Nanobody swaps against a putative Fis-like DNA-binding protein

The target, a putative Fis-like DNA-binding protein from bacteria: MESMQTMDIKTSPEQVDHVQKQPLHESVQDAMERYFSQLGDTPATDLYDMVLAEVEVPMLKTVLREARYNQSKAAIMLGLSRGTLRKKLKMYGLDLWLKGQRD

The starting nanobody, numbered sequentially along its chain: EVQLVESGGGVVQPGGSLRLSCAASGFAISNTIMYWYRQAAGIERELIASIYTDGETNYADSVKGRFTISRDNSENTMYLQMNSLRAEDTGLYYCVKLGLATADDEDELYVWGQGTLVTVSS

In silico complex, binder last:
Amino acid sequence: MESMQTMDIKTSPEQVDHVQKQPLHESVQDAMERYFSQLGDTPATDLYDMVLAEVEVPMLKTVLREARYNQSKAAIMLGLSRGTLRKKLKMYGLDLWLKGQRD
Amino acid sequence: EVQLVESGGGVVQPGGSLRLSCAASGFAISNTIMYWYRQAAGIERELIASIYTDGETNYADSVKGRFTISRDNSENTMYLQMNSLRAEDTGLYYCVKLGLATADDEDELYVWGQGTLVTVSS
């Protein structure tokens, strides 16, 4: 039997803002619950597009960085057509951001 | 009902400054991407600045360093501070909201204000 590493979770850092990793779906759920908790009596409107943009913008930026700002490679990585990627970049104003990232 | 009402346009000399405002209603500007577009005569509309929900901003090279987009979430108002104005900045300035992000129709992708005119002349 191989030796087993026992993790002592009591040694978690006491630093004020220690960060724990979460699966993406849990992070989205936590953010949505906070949104509703802060809403009070205000009606929720445009929530689908709000959440979609909150996810897509950082996803597009991260994938483009990994593709070294090659849009054809990024489109392949995302599973999108080049035309669809270009449309999303323009829609979110990220074409301006890309121009600043040429290095 | 979503409405975007721009104000603050006018006539200014080169080197001068203007501050444009966009009063928004029917949605919270903190929850969506907001843009400034401009259109000079005979030219297609140009995206010049964007502000994202996290407060990050982007600018066209033609205005970078001279223009600043900002917002006041408590007033539900977006601003464009325009400094060191040049004749080529003359045009109609539009406040724009991202509309239906999944729309195939360009008429539904954005919600446009009516625009406010900026004229830079000596």

All structures and binding outcomes here are computed predictions, not measurements.

Trial 1. Q: Binder Y52, in CDR2, rests against target V57 and L94 and hydrogen-bonds to the backbone of Y92 and G93. True or false: with Y52N, predicted binding falls below that of the parent sequence, the best design so far. A: True, far below, and the model cannot place the binder reliably. Asparagine is probably too short and polar to replace the ring and its hydroxyl.

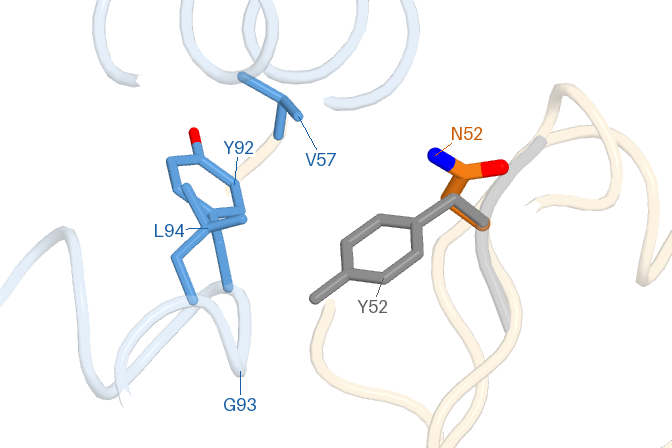
Y52N laid onto the earlier pose, with the old side chain gray, the new one orange, and target V57, Y92, G93 and L94 blue. Here and below, any dashes link polar atoms that lie close in one sampled model; the text follows the consensus of the predictions, so the two can differ.

Trial 2. Q: Binder Y110, in CDR3, hydrogen-bonds to the backbone of target M91. Would Y110S make predicted binding worse or better? A: Much worse, and no dependable binding arrangement emerges. Serine keeps a hydroxyl but likely cannot carry it as far as the target backbone.

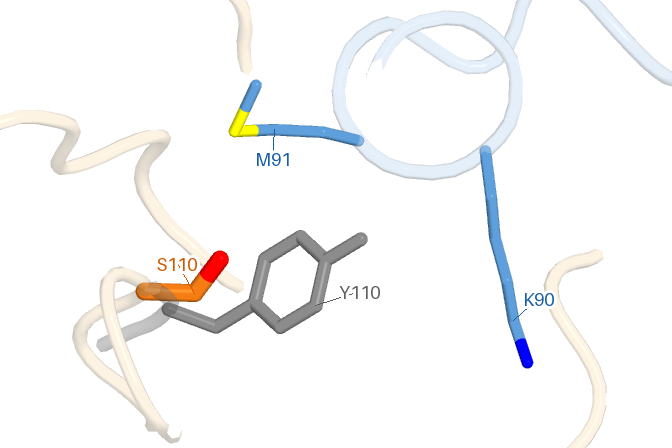
Y110S beside target K90 and M91.

Trial 3. Q: Binder N58, in CDR2, lies against target L96 and W97. Does N58F impair modelled binding? A: Yes, it does. The binder's placement becomes uncertain, so contacts cannot explain why. Despite the hydrophobic neighbours, a rigid ring may be too bulky here.

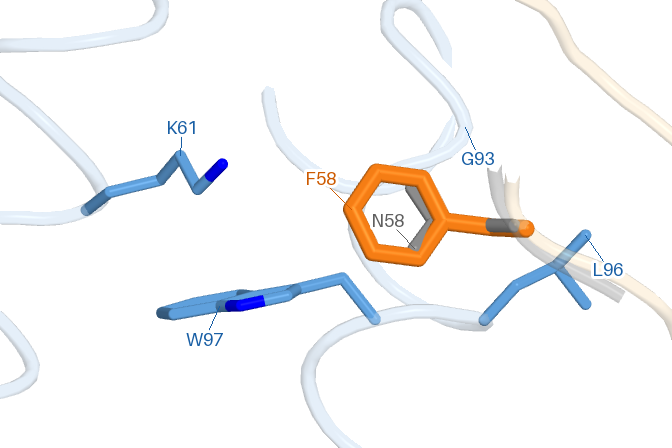
N58F with target K61, G93, L96 and W97.

Trial 4. Q: Y52F removes the hydroxyl from the binder tyrosine that bonds to the backbone of target Y92 and G93. True or false: this variant is predicted to bind less tightly than the parent sequence. A: True, far less tightly, with no trustworthy model of the complex. Since the ring remains, the lost hydrogen bonds are the likely cause.

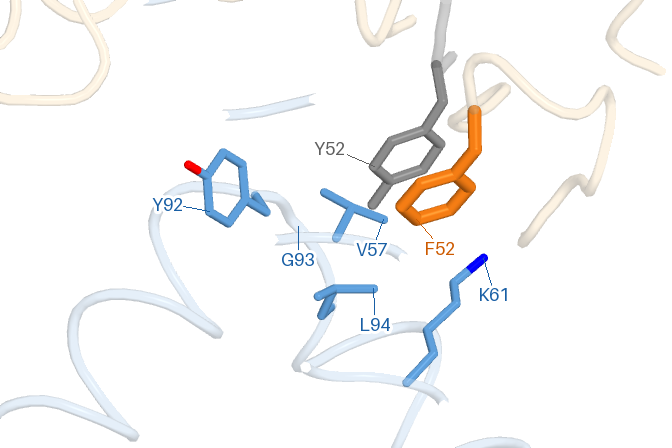
Y52F among target V57, K61, Y92, G93 and L94.

Trial 5. Q: Binder Y35, in CDR1, hydrogen-bonds to the backbone of target M91. Is Y35N expected to make the binder stickier? A: No, much less sticky, and its position on the target is unresolved. A small amide probably leaves the ring's space unfilled. The starting design remains the parent sequence.

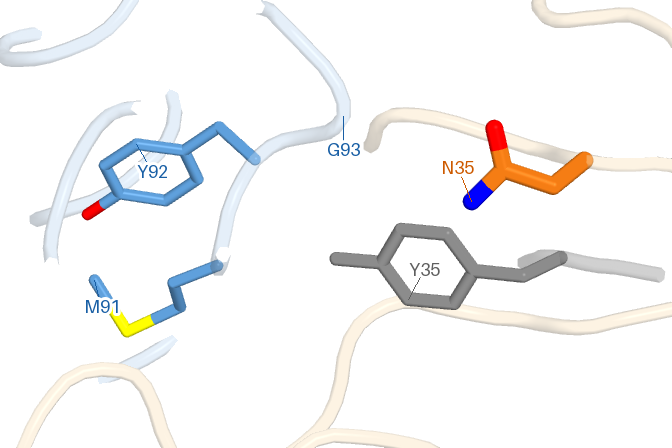
Y35N near target M91, Y92 and G93.

Trial 6. Q: Binder L109, in CDR3, leans on target M91. True or false: with L109N, the binder is no longer predicted to bind as well. A: False; predicted binding improves, and L109N joins the parent sequence. N109 still touches M91. Binder Y110 gains contact with M91 and a hydrogen bond to the backbone of target K90, while binder Y52 loses touch with target V57. The benefit may come indirectly, from Y110 settling differently.

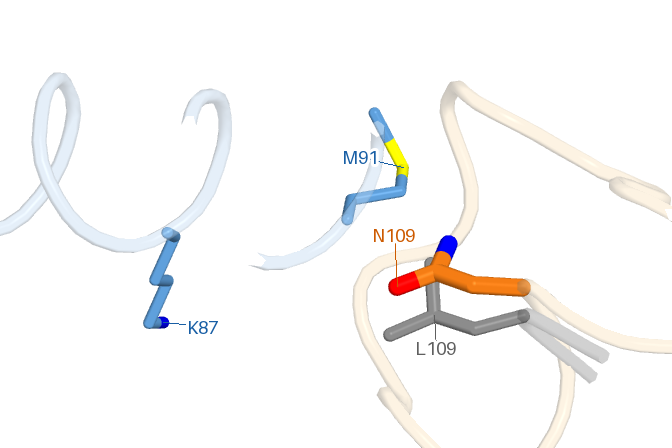
L109N beside target K87 and M91.

Trial 7. Q: Binder A28, in CDR1, has no lasting contact with the target. Would A28K make modelled binding worse or better? A: Neither, so it is not kept. The lysine finds no steady partner either, which probably explains the tie. Elsewhere, binder A101 gains packing against target D49, the backbone of binder A103 bonds to target K87, and binder Y35 loses contact with target Y92.

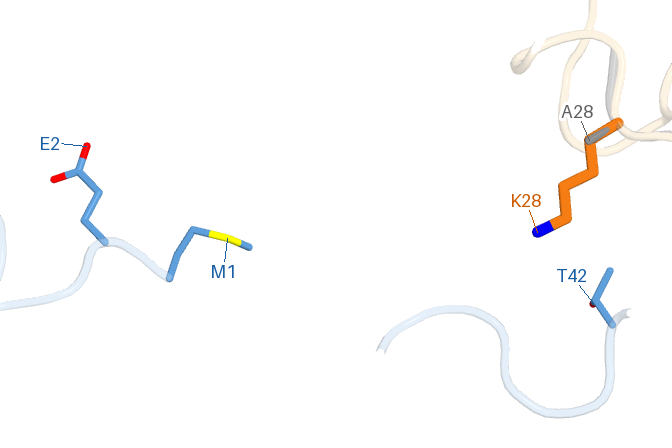
A28K with target M1, E2 and T42.

Trial 8. Q: Binder N31, in CDR1, sits against target M50. Does N31R impair predicted binding? A: No; it stays about the same, and the parent sequence stands. Arginine keeps M50 and also reaches the target's Y35, while binder A101 and A103 gain the same contacts as in trial 7. These additions apparently contribute little.

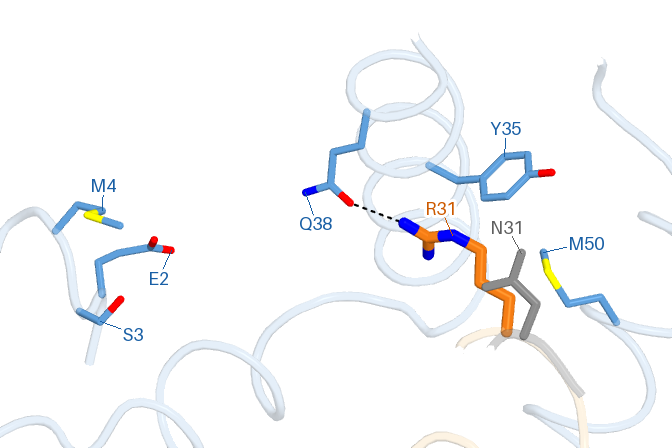
N31R with target residues including Y35, Q38 and M50.

Trial 9. Q: In the parent sequence carrying L109N, binder Y52 touches target L94 and bonds to the backbone of Y92 and G93. True or false: Y52F now gives looser predicted binding. A: True, it is looser. F52 meets target V57, K61 and L94 but loses the backbone bonds. Binder E56 gains a hydrogen bond to target W97, binder A101 packing with target D49, and binder E106 a salt bridge to target K90. Even together, these seem unable to replace the hydroxyl.

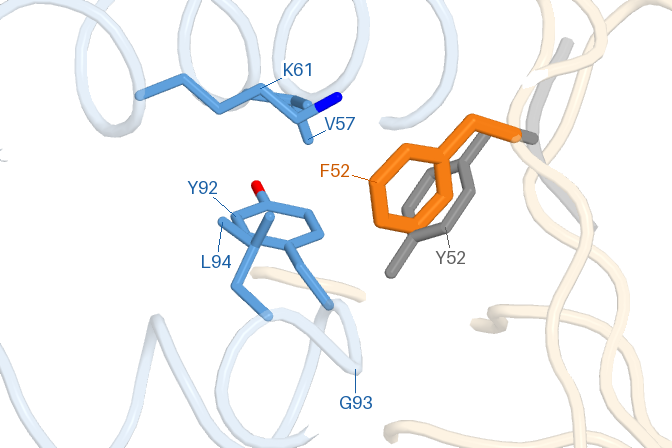
Y52F with target V57, K61, Y92, G93 and L94.

Trial 10. Q: Binder L100, in CDR3, only grazes target D49. Does L100Y make the modelled binder stickier? A: Yes, stickier, and L100Y is carried forward. Tyrosine also just brushes D49, so its own contacts do not explain the gain. Binder Y52 regains target V57 and binder E106 forms a salt bridge with target K90, while binder Y35 and Y110 lose their contacts with target Y92 and M91, respectively. A shift in the loop may be responsible.

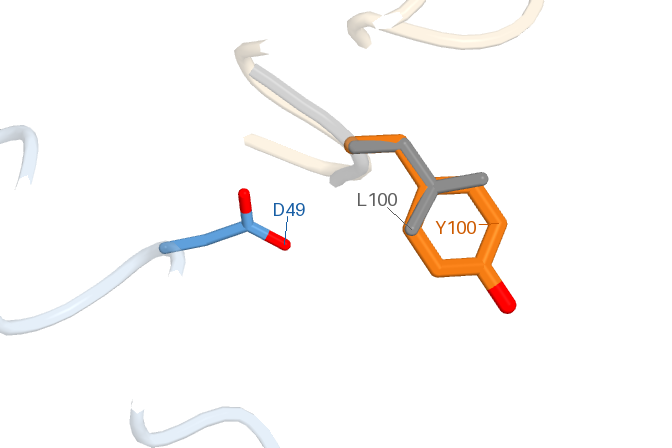
L100Y near target D49.

Trial 11. Q: Binder G99, in CDR3, makes only glancing contact with target D49. True or false: with G99D, predicted binding falls short of the parent sequence's. A: True, by a wide margin. The new carboxylate sits near target D46 and D49, where like charges probably repel. Binder I33 and Y100 gain contacts, but binder A101 loses target M91, and the salt bridge to target K90 disappears.

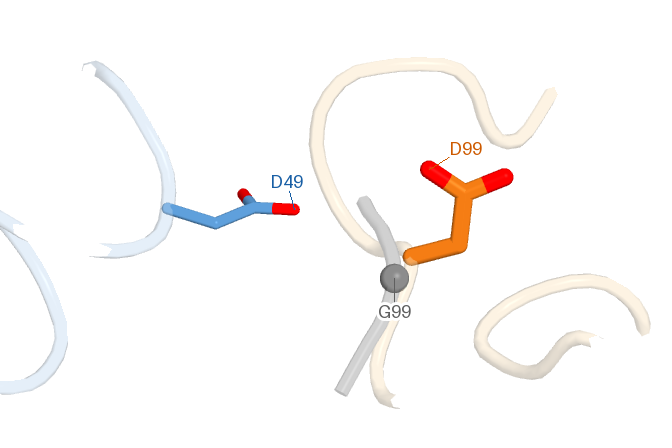
G99D near target D49.

Trial 12. Q: Binder A101, in CDR3, touches target D49 and M91, and its backbone hydrogen-bonds to D49. Would A101V make computed binding worse or better? A: Better, and A101V enters the parent sequence. Valine keeps those contacts and adds target L52, while binder D54 comes against target Q5. The branched side chain likely fills hydrophobic space that alanine leaves open.

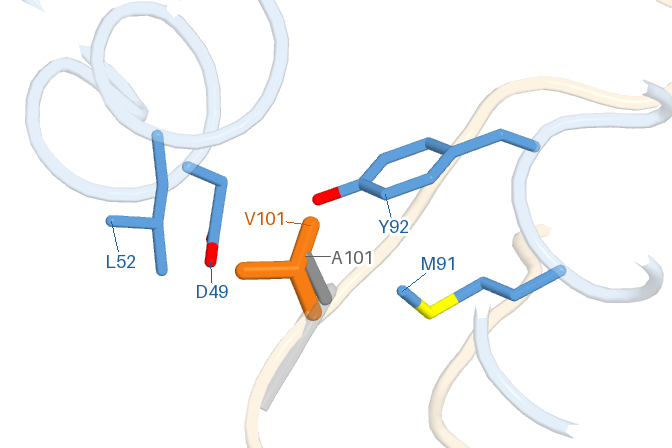
A101V among target D49, L52, M91 and Y92.

Trial 13. Q: Binder S30, in CDR1, skims target M1 and S3. Does S30W impair predicted binding? A: No; it is left intact, though without a gain the swap is dropped. Tryptophan makes no persistent contact, perhaps because the target's N-terminal loop offers no firm surface.

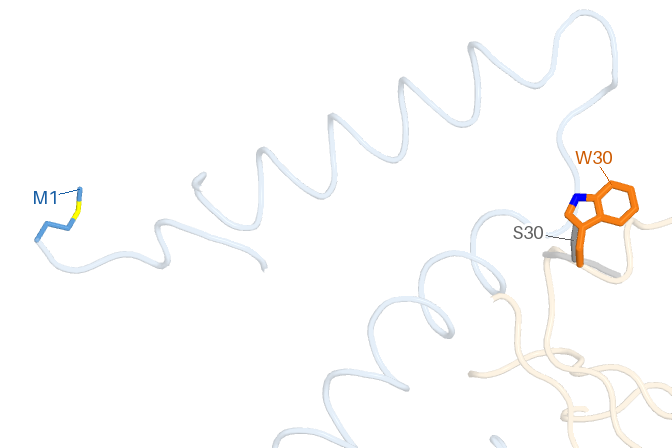
S30W with target M1.

Trial 14. Q: Binder Y100 lightly brushes target D49 and M91. True or false: the Y100W variant is expected to bind less tightly than the parent sequence. A: False; predicted binding is roughly equal, and Y100 stays. Tryptophan only grazes D49, and binder D54 loses its packing against target Q5. The larger ring seems to find nothing more to grip.

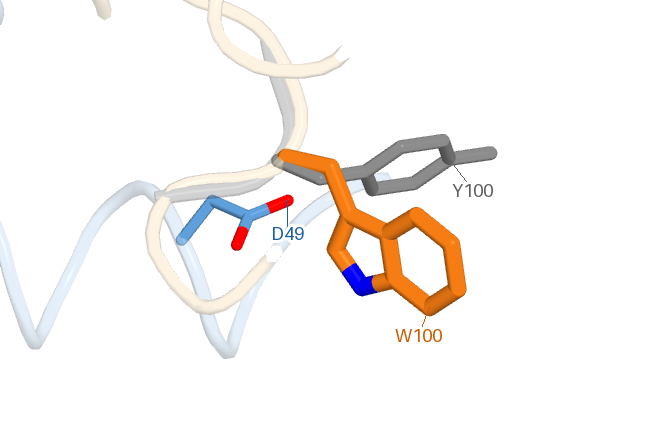
Y100W near target D49.

Trial 15. Q: Binder Y35 still hydrogen-bonds to the backbone of target M91. Is Y35F predicted to make the binder stickier? A: No, about equally sticky, so Y35 stays. Phenylalanine gives up the bond but rests against target Y92, and binder D54 again slips off target Q5. Set beside Y35N, this suggests that the ring matters more here than the hydroxyl, whereas binder position 52 needs its hydroxyl.

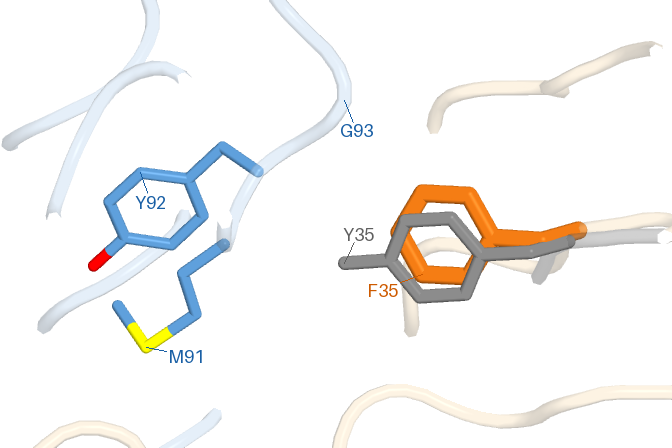
Y35F beside target M91, Y92 and G93.

Trial 16. Q: Binder S30 has only faint contact with target M1 and S3. True or false: with S30M, the modelled binder no longer binds as well. A: False; it is predicted to bind about as well, and S30 is retained. Methionine finds no stable partner, and binder D54 loses its packing with target Q5. As with tryptophan, this position appears to contribute little.

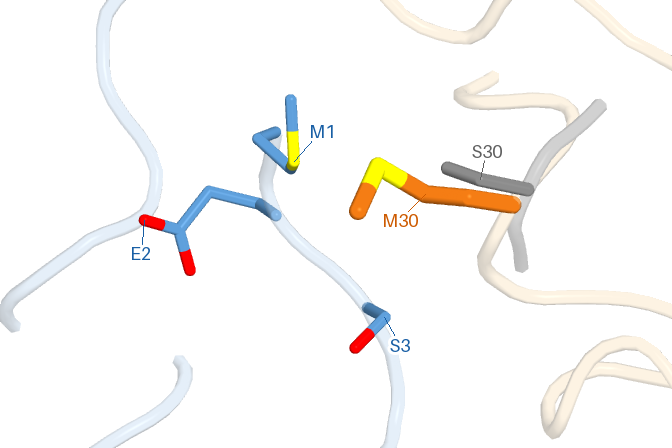
S30M with target M1, E2 and S3.

Trial 17. Q: Y35V replaces the binder tyrosine bonded to the backbone of target M91. Would predicted binding be worse or better? A: Far worse. Valine makes no consistent target contact. Binder Y110 recovers its bond to the M91 backbone, and binder D54 comes off target Q5. Hydrophobicity alone seems insufficient, and the position probably needs an aromatic ring's reach.

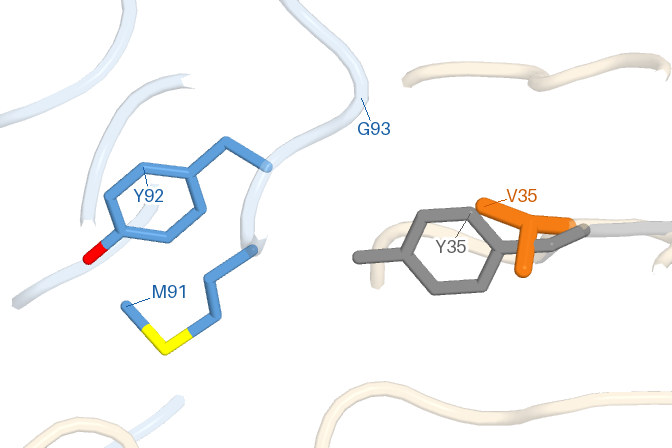
Y35V with target M91, Y92 and G93.

Trial 18. Q: Binder I33, in CDR1, nestles against target Y92. Does I33M impair computed binding? A: Yes, it is impaired, and I33 stays. Methionine keeps Y92 and adds target V57. Binder D54 loses its packing with target Q5, but that also happens in neutral trials, so the contacts give no clear explanation. Isoleucine's stiffer, branched shape may fit better.

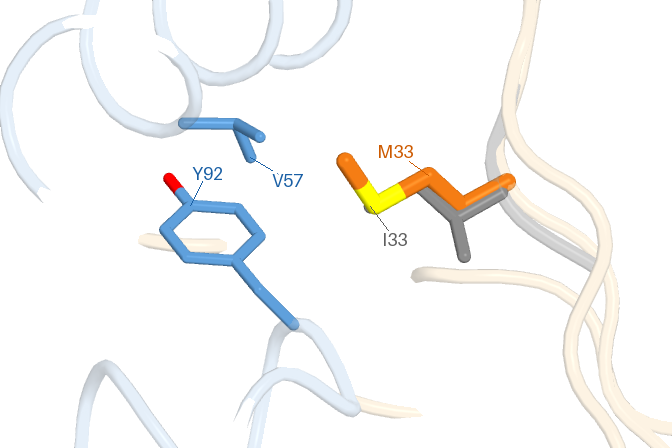
I33M beside target V57 and Y92.

The best design of the series carries L109N, L100Y and A101V, and is predicted to bind far better than the start, with a confidently modelled interface: EVQLVESGGGVVQPGGSLRLSCAASGFAISNTIMYWYRQAAGIERELIASIYTDGETNYADSVKGRFTISRDNSENTMYLQMNSLRAEDTGLYYCVKLGYVTADDEDENYVWGQGTLVTVSS

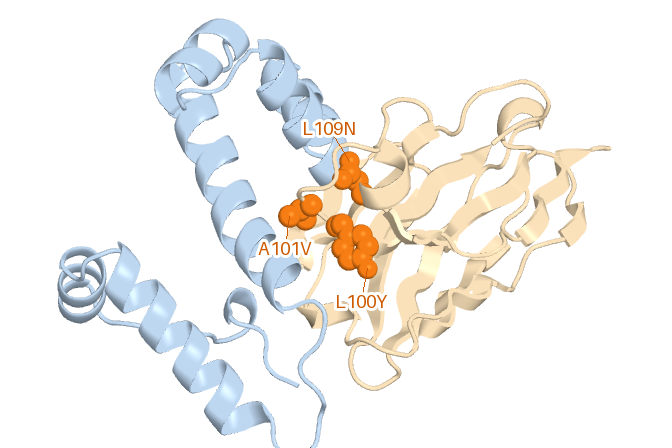
The whole final complex, with the target pale blue, the binder pale orange, and side chains that differ from the start as orange spheres.

The predictions favor a binder that covers the target around M91 and Y92 and bonds to the backbone from K90 to G93. On the binder, that means tyrosine with its hydroxyl at 52, an aromatic ring at 35, tyrosine over serine at 110, and isoleucine over methionine at 33. In CDR3, they favor valine at 101 to reach target L52, an aromatic residue at 100, and asparagine over leucine at 109, the last two probably acting indirectly. Salt bridges from binder E56, K97 and E106 to target K61, D46 and K90, respectively, accompany this core, though no swap tests them.

The larger side chains tried at binder 28, 30 and 31 bring no predicted gain. The changes to avoid in the binder are shrinking the tyrosines at 35, 52 or 110, placing phenylalanine at 52 or 58, and adding a negative charge at 99, beside target D46 and D49.